Mutations of a minibinder against an Alteromonas DUF3630 family protein

The target is a DUF3630 family protein from Alteromonas.

Target sequence: MRSPCKPLDKRKLADRLVITGNKAVFTVPLPSDKHATTQFIEQFLQSTGTRLISSEWGADRFQAVLEQQSQRFYLHIEWLCEAMWLEYEHSTDDIENLVNTLTD

Starting minibinder sequence: SALERLLEAIRKLKEDPSPENSKELVREIRNFAEVVKKEKYSKEVRKSYKEQLKEGMKEVFMEHNIMPDEQLEEIVSEMKKVFKLLEQNQ

The two are predicted to dock like this:
Amino acid sequence: MRSPCKPLDKRKLADRLVITGNKAVFTVPLPSDKHATTQFIEQFLQSTGTRLISSEWGADRFQAVLEQQSQRFYLHIEWLCEAMWLEYEHSTDDIENLVNTLTD
Amino acid sequence: SALERLLEAIRKLKEDPSPENSKELVREIRNFAEVVKKEKYSKEVRKSYKEQLKEGMKEVFMEHNIMPDEQLEEIVSEMKKVFKLLEQNQ
């Protein structure tokens, strides 16, 4: 099998997110360490035109607060559960709206 | 069973992230770890247990993103030990 594609292409990003409730869950492998996570975030910011507000590392966890068009959202990585997902910080809009905006 | 008690403690924490439920979860994680050390589960059973625990914990994390870091740190630390035990080739 070939390695998963990197999330640098906006069209490929849309194919790698699945809407689950009020969250958009990535289907790609998680970054394997701190360096890979930093690279993934930088590529995500560049690919989507989003701005990094803050980030925090925890025990086996990473959280970034991102912003696009005055809407703030989280990007979460939880290595224990092998999950990476997006969700709004405060908005009650459908998460599909965020995904559509990021992939335009 | 020990798995069932652990899954119930996870469900209780999802419903109510109190210090009491957090301490109960840590106790049940430690209890389950001791069971896993003693039992010789098949590879398929260990995979199944890990997946069930991952799903339960994912629900807690997604529901209660604002839990205090100290509580979460202990839970994560102990559950990582369980996952390592379930992954060991024994």

All structures and binding changes described here are computed by a model that predicts each variant's interface, and none is measured.

(1) As far as predicted binding goes, M79L is neutral. In helix 4 of the binder, M79 rests against target L80, and leucine does the same, although binder K58 loses its contact with target C81. Either hydrophobic side chain appears adequate here. The starting design remains the baseline.

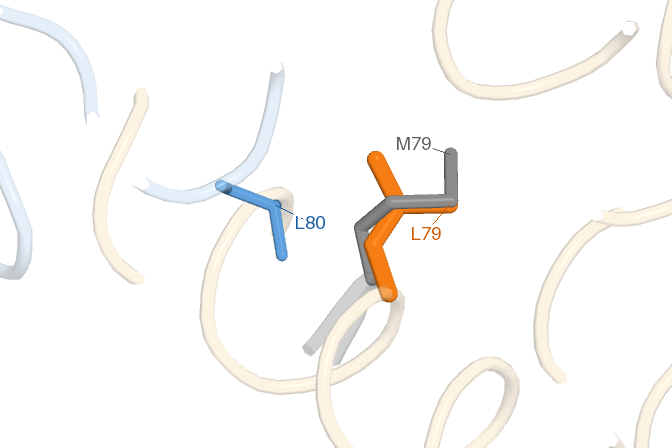
Binder mutation M79L beside target L80, with the old side chain in gray, the new one in orange and the target in blue. Only one of the repeated predictions is pictured each time, with dashes for its possible hydrogen bonds; a bond that most other predictions lack is treated as absent in the text.

(2) K54L, within helix 3 of the binder, is predicted to disfavor binding. The lysine lies against target C81 and E82 and forms a salt bridge with the latter, whereas the mutant cannot be placed on the target with confidence. Leucine has no charge to offer E82, which probably explains the decline. K54 is retained.

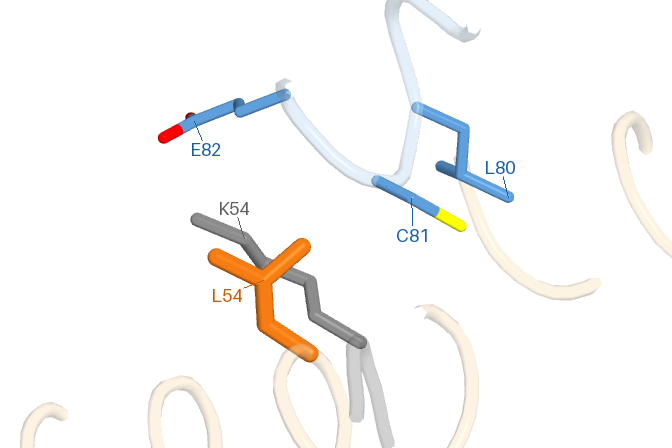
K54L with target L80, C81 and E82.

(3) Predicted binding by the N65S mutant surpasses that of the baseline. N65, in the binder loop between helices 3 and 4, touches only target H76. Serine keeps that contact and hydrogen-bonds to target E87, while its backbone bonds to target R61 and Q63. The backbone of binder M67 also gains a bond to R61. The shorter side chain may let the loop settle against the target's strands, outweighing the packing lost between binder K54 and target C81 and between binder E73 and target A59. N65S enters the baseline.

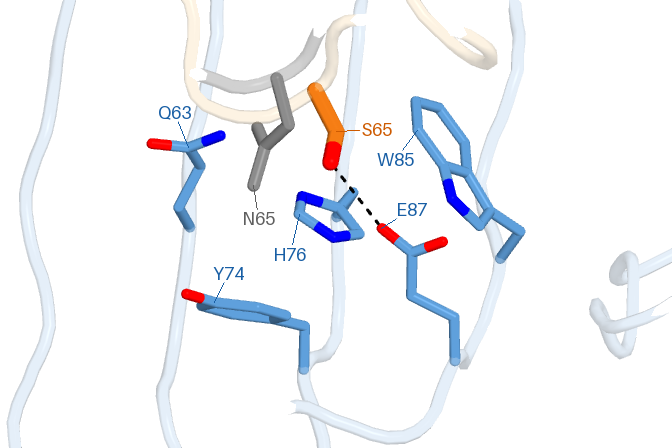
N65S with target Q63, Y74, H76, W85 and E87.

(4) For binding to the target, K80R is computed to be neutral. K80, in binder helix 4, lies against target D60 and forms a salt bridge with it. Arginine preserves the bridge and shifts its packing to target L80, and binder K54 regains target C81. The conserved charge pair likely accounts for the similar result, and the baseline keeps lysine.

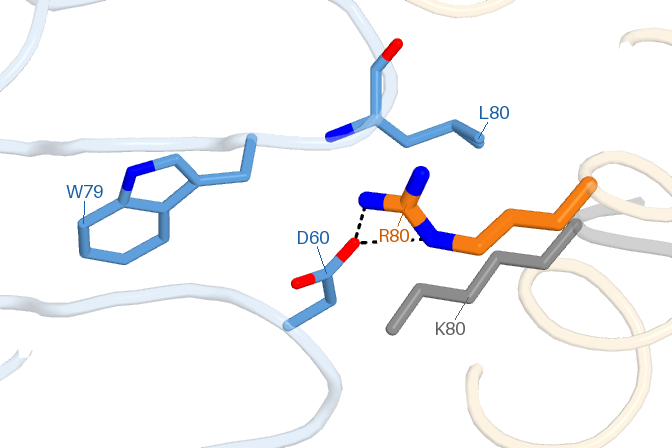
K80R with target D60, W79 and L80.

(5) K80V, at the same binder position, strongly disfavors predicted binding. Valine still touches target D60 but cannot pair with its charge. Binder K58 and F61 lose target A83 and L80, respectively, and the binder S65 backbone loses its bond to target R61. New polar contacts from binder E73 to target A59 and R61 do not compensate. Together with the arginine result, this suggests that position 80 needs a long, positive side chain. K80 stays.

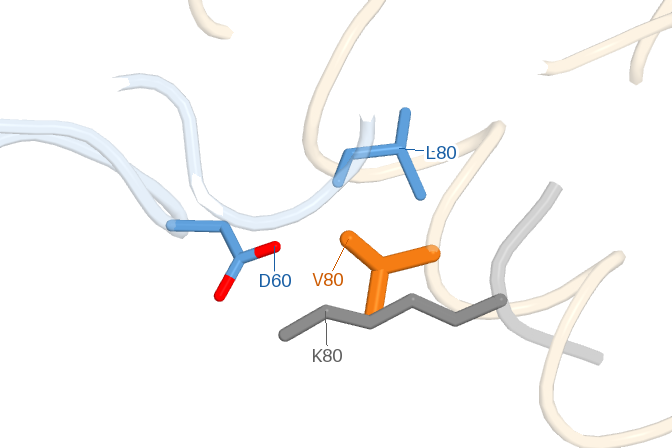
K80V with target D60 and L80.

(6) Modelled binding by the M62E mutant trails far behind that of the baseline. M62, in binder helix 3, sits against target K23 and W85, and no reliable bound arrangement emerges for the mutant. Although glutamate could in principle pair with K23, the site probably calls for a nonpolar group to cover the tryptophan ring and the lysine's hydrocarbon stem. The mutation is dropped.

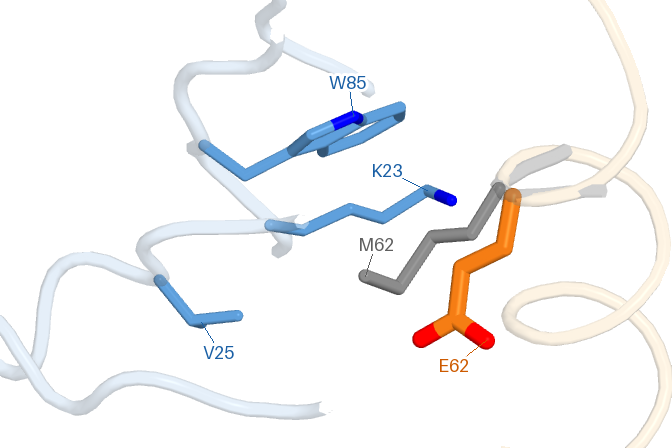
M62E, laid onto the baseline's pose, with target K23, V25 and W85.

(7) In terms of expected binding, D69E is neutral. In binder helix 4, D69 touches target G58, hydrogen-bonds to the backbone of target A59 and forms a salt bridge with target R61. Glutamate reproduces these interactions, so its extra length seems easily accommodated. Added packing, including that of binder L72 against R61, brings no clear benefit, and D69 is kept.

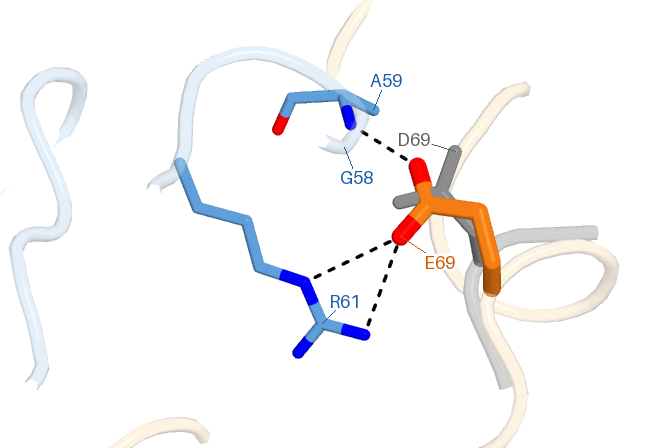
D69E with target G58, A59 and R61.

(8) I66F, within the binder loop, is predicted to favor binding. Isoleucine contacts only target Y74, whereas phenylalanine reaches both Y74 and H76. Binder K54 also recovers its contact with target C81. A flat ring plausibly covers these aromatic neighbors on the target strand better than a branched aliphatic group does. The baseline now carries N65S and I66F.

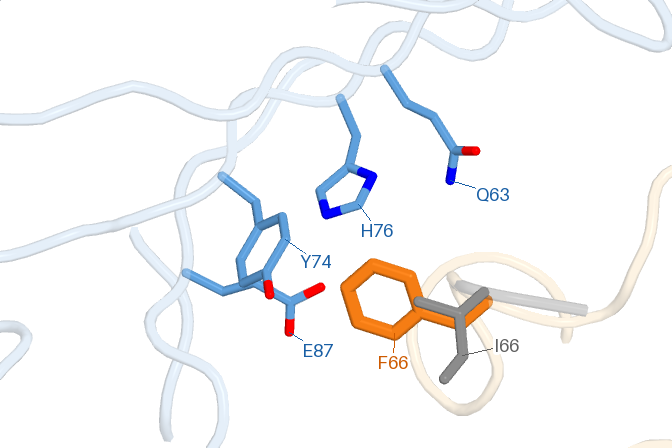
I66F with target Q63, Y74, H76 and E87.

(9) Computed binding by the F66Y/F83Q double mutant falls below that of the baseline. Binder F66 lies against target Y74 and H76, and F83, in binder helix 4, against target L80. Neither replacement holds a consistent contact with the target. Both add polarity where a nonpolar ring was packed, a possible cause of the loss, but their separate effects are unknown. Both phenylalanines remain.

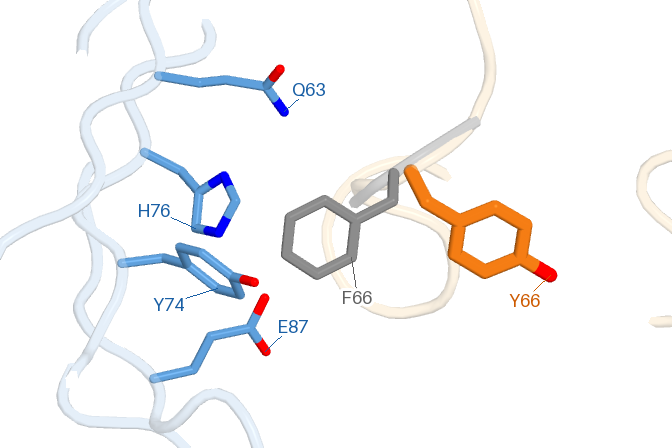
F66Y with target Q63, Y74, H76 and E87.

(10) As far as predicted binding goes, E63L combined with F66V is highly detrimental. In the baseline, E63 of binder helix 3 only grazes target K23, while binder F66 covers target Y74 and H76. The mutant's position on the target is too uncertain to assign contacts. Loss of the ring is a plausible cause, although removing an acid near K23 may also contribute. Neither mutation is adopted.

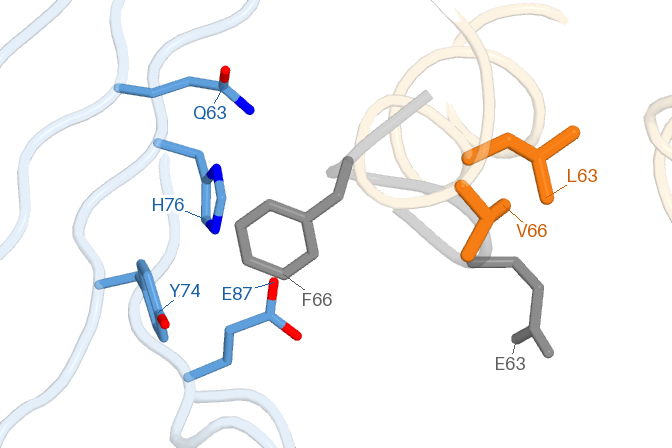
F66V and E63L, laid onto the baseline's pose, with target Q63, Y74, H76 and E87.

(11) S65V, within the binder loop, strongly disfavors modelled binding. Valine keeps the backbone hydrogen bond to target R61 and touches target H76, but it lacks serine's backbone bond to target Q63 and its side-chain bond to target E87. Besides removing the hydroxyl, valine branches close to the main chain, which may keep the loop from seating properly. S65 is retained.

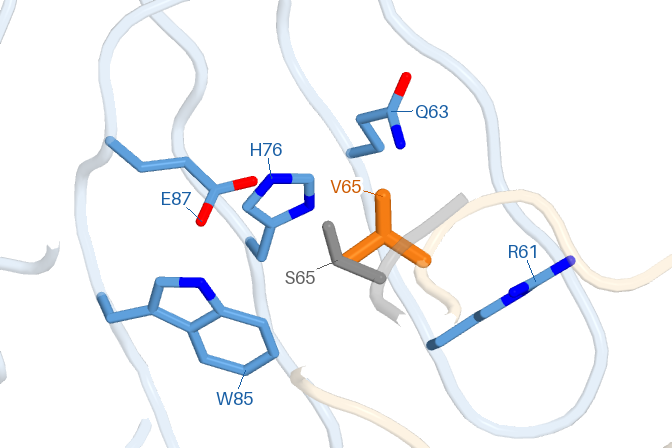
S65V with target R61, Q63, H76, W85 and E87.

(12) Predicted binding by the E73D mutant trails that of the baseline. E73, in binder helix 4, scarcely reaches target A59, whereas aspartate packs against it, bonds to its backbone and forms a salt bridge with target R61. However, the binder loop loses its backbone bonds from S65 to target R61 and Q63 and from M67 to R61. The local gain may come at the loop's expense, perhaps through competition for R61. The baseline is unchanged.

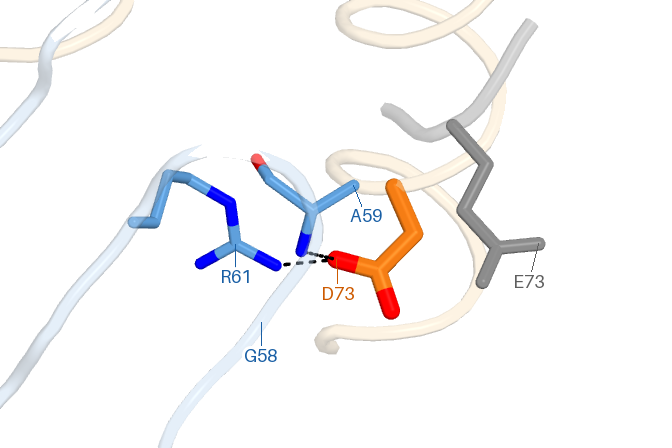
E73D with target G58, A59 and R61.

(13) For binding to the target, S65H together with L72M is predicted to be very detrimental. In the binder loop, histidine still hydrogen-bonds to target E87, but the backbone bonds to target R61 and Q63 disappear. In helix 4, methionine loses leucine's marginal contact with target A59 and R61, and elsewhere binder K54 parts from target C81. A bulky residue at 65 may displace the loop, although this mutant cannot separate the two effects. Both mutations are discarded.

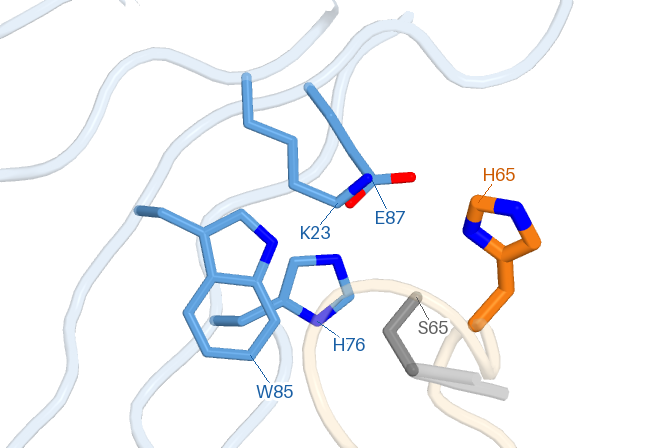
S65H with target K23, H76, W85 and E87.

(14) M62I, within binder helix 3, is expected to disfavor binding. Like methionine, isoleucine lies against target K23 and W85 and bonds to K23 through its backbone. Binder M57 and F66 even gain contacts with target C81 and E87, respectively, so the contacts do not explain the decline. The flexible, unbranched methionine may simply fit better, and it is kept.

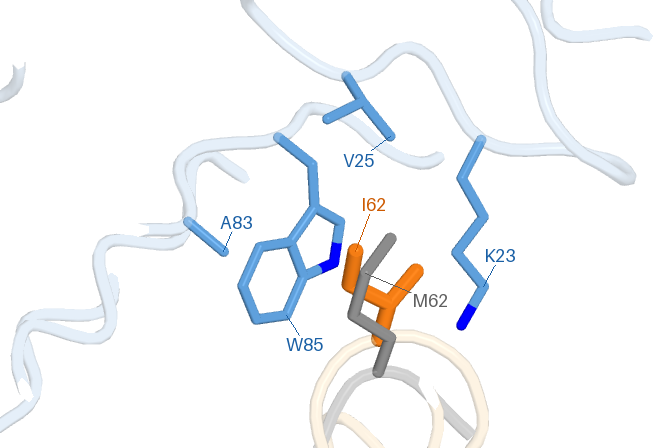
M62I with target K23, V25, A83 and W85.

(15) Modelled binding by the D69Y mutant falls short of the baseline. Tyrosine removes a negative charge near target E56, spreads over target E56, W57, G58, R61 and Q63, and hydrogen-bonds to Q63 and the E56 backbone. It gives up the salt bridge to R61 and the bond to the target A59 backbone. Binder M67 also loses its bond to R61, and binder K80 its packing against target D60. Since glutamate is tolerated here, an acid seems worth more than broader packing. D69 stays.

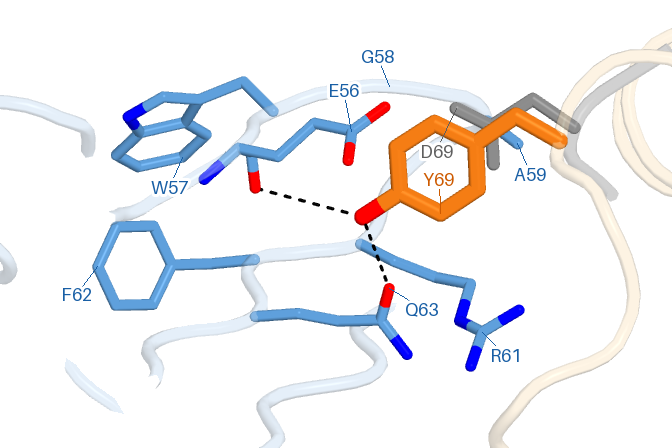
D69Y with target E56, W57, G58, A59, R61 and Q63.

(16) As far as computed binding goes, S65P is neutral. Proline cannot hydrogen-bond to target E87, yet it keeps the binder loop's backbone bonds to target R61 and Q63 and touches target H76. Binder F66 gains contact with Q63, while binder K80 loses packing against target D60. The serine hydroxyl thus appears dispensable, and the contrast with valine points to loop geometry as the more important factor. The baseline keeps serine.

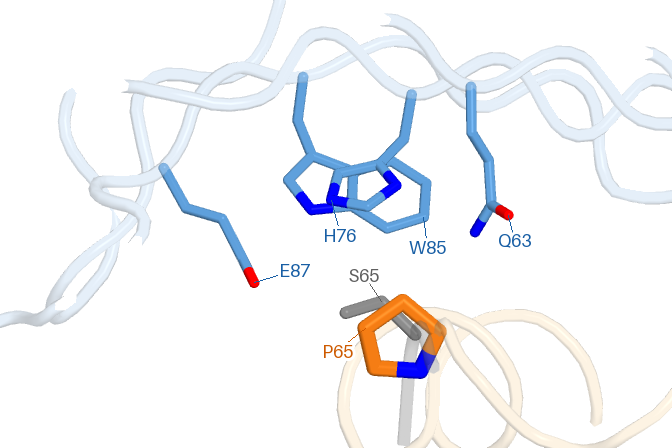
S65P with target Q63, H76, W85 and E87.

(17) F66W, within the binder loop, has a neutral influence on predicted binding. Tryptophan covers target Y74 and H76 as phenylalanine does and extends to target Q63. The site apparently has room for a larger ring system but gains little from it. F66 is retained.

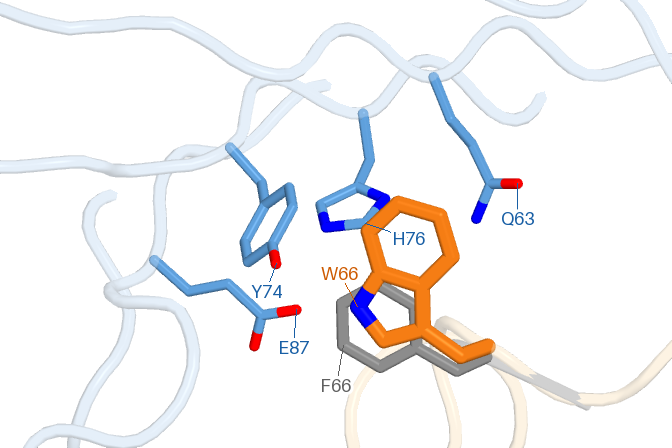
F66W with target Q63, Y74, H76 and E87.

(18) Predicted binding by the K58R mutant resembles that of the baseline. K58, in binder helix 3, rests against target C81 and A83. Arginine keeps the C81 contact and exchanges that with A83 for hydrogen bonds to the backbone of target C81 and E82. The trade seems roughly even, and lysine stays.

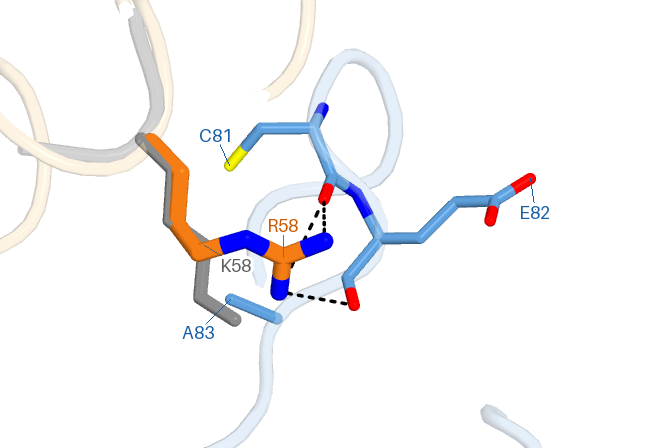
K58R with target C81, E82 and A83.

(19) In terms of predicted binding, L72K combined with V76T is beneficial. Both lie in binder helix 4. L72 only brushes target A59 and R61, whereas lysine packs against R61 despite their like charges. Threonine keeps valine's contact with target D60, reaches target L80 and hydrogen-bonds to R61. Binder E73 gains a salt bridge with R61, and binder F66 a contact with target E87. In exchange, binder F61 loses target L80 and C81, and the binder S65 backbone loses its bond to R61. The rearranged polar network around R61 may explain the gain, but neither mutation can be credited alone. Both are carried forward.

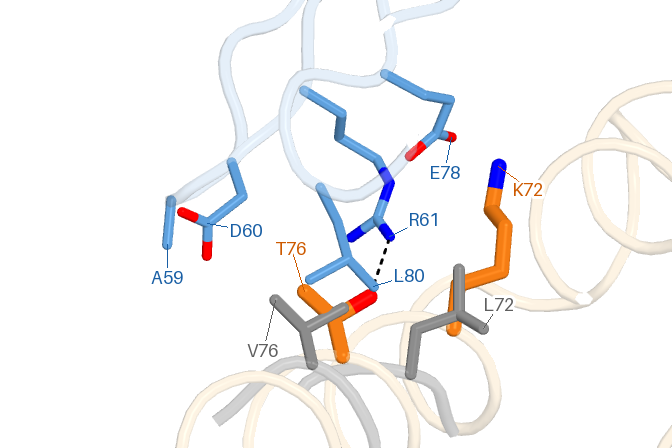
V76T and L72K with target A59, D60, R61, E78 and L80.

The best design overall carries N65S, I66F, L72K and V76T. It is predicted to bind far better than the starting design, and its interface is modelled with confidence.

Final minibinder sequence: SALERLLEAIRKLKEDPSPENSKELVREIRNFAEVVKKEKYSKEVRKSYKEQLKEGMKEVFMEHSFMPDEQKEEITSEMKKVFKLLEQNQ

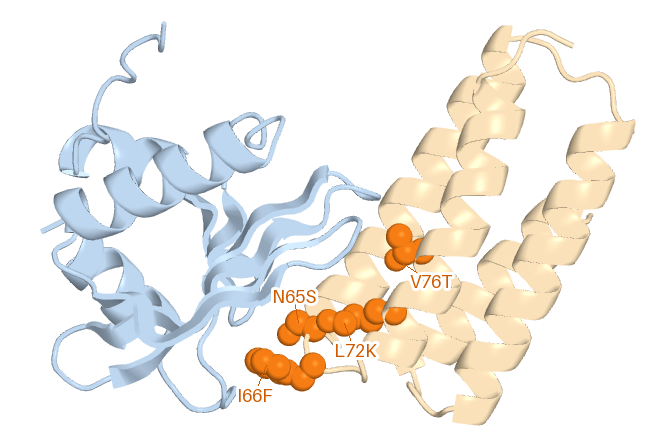
The whole final complex, with the target in pale blue, the binder in pale orange and the side chains that differ from the start as orange spheres.

The predictions favor a binder that lays helices 3 and 4 and their connecting loop across the target's strands and adjoining loops. In helix 3, they favor lysine at 54 to pair with target E82, and methionine at 62 against target K23 and W85. Position 58 accepts lysine or arginine beside target C81, and binder F61, which is not varied, rests against target E78.

In the binder loop, the predictions favor serine or proline at 65, apparently because these compact residues let the backbone approach target R61 and Q63, although S65 in the final design is left with its bond to target E87. Position 66 is best served by phenylalanine or tryptophan over target Y74 and H76.

In helix 4, they favor aspartate or glutamate at 69, glutamate over aspartate at 73, and the combination of K72 and T76, all near target R61. Position 80 calls for lysine or arginine opposite target D60. Target L80 is covered by nonpolar side chains, with methionine or leucine at binder position 79 and phenylalanine at 83.

The predictions argue against replacing the charges at 54, 69 and 80 with hydrophobic or aromatic residues, against glutamate or isoleucine at 62, and against valine at 65. The pairs F66Y/F83Q, E63L/F66V and S65H/L72M are also disfavored, with individual contributions unresolved. Additional contacts alone do not ensure better predicted binding, and the favored designs combine a closely fitting loop with intact charge pairs to target D60 and E82.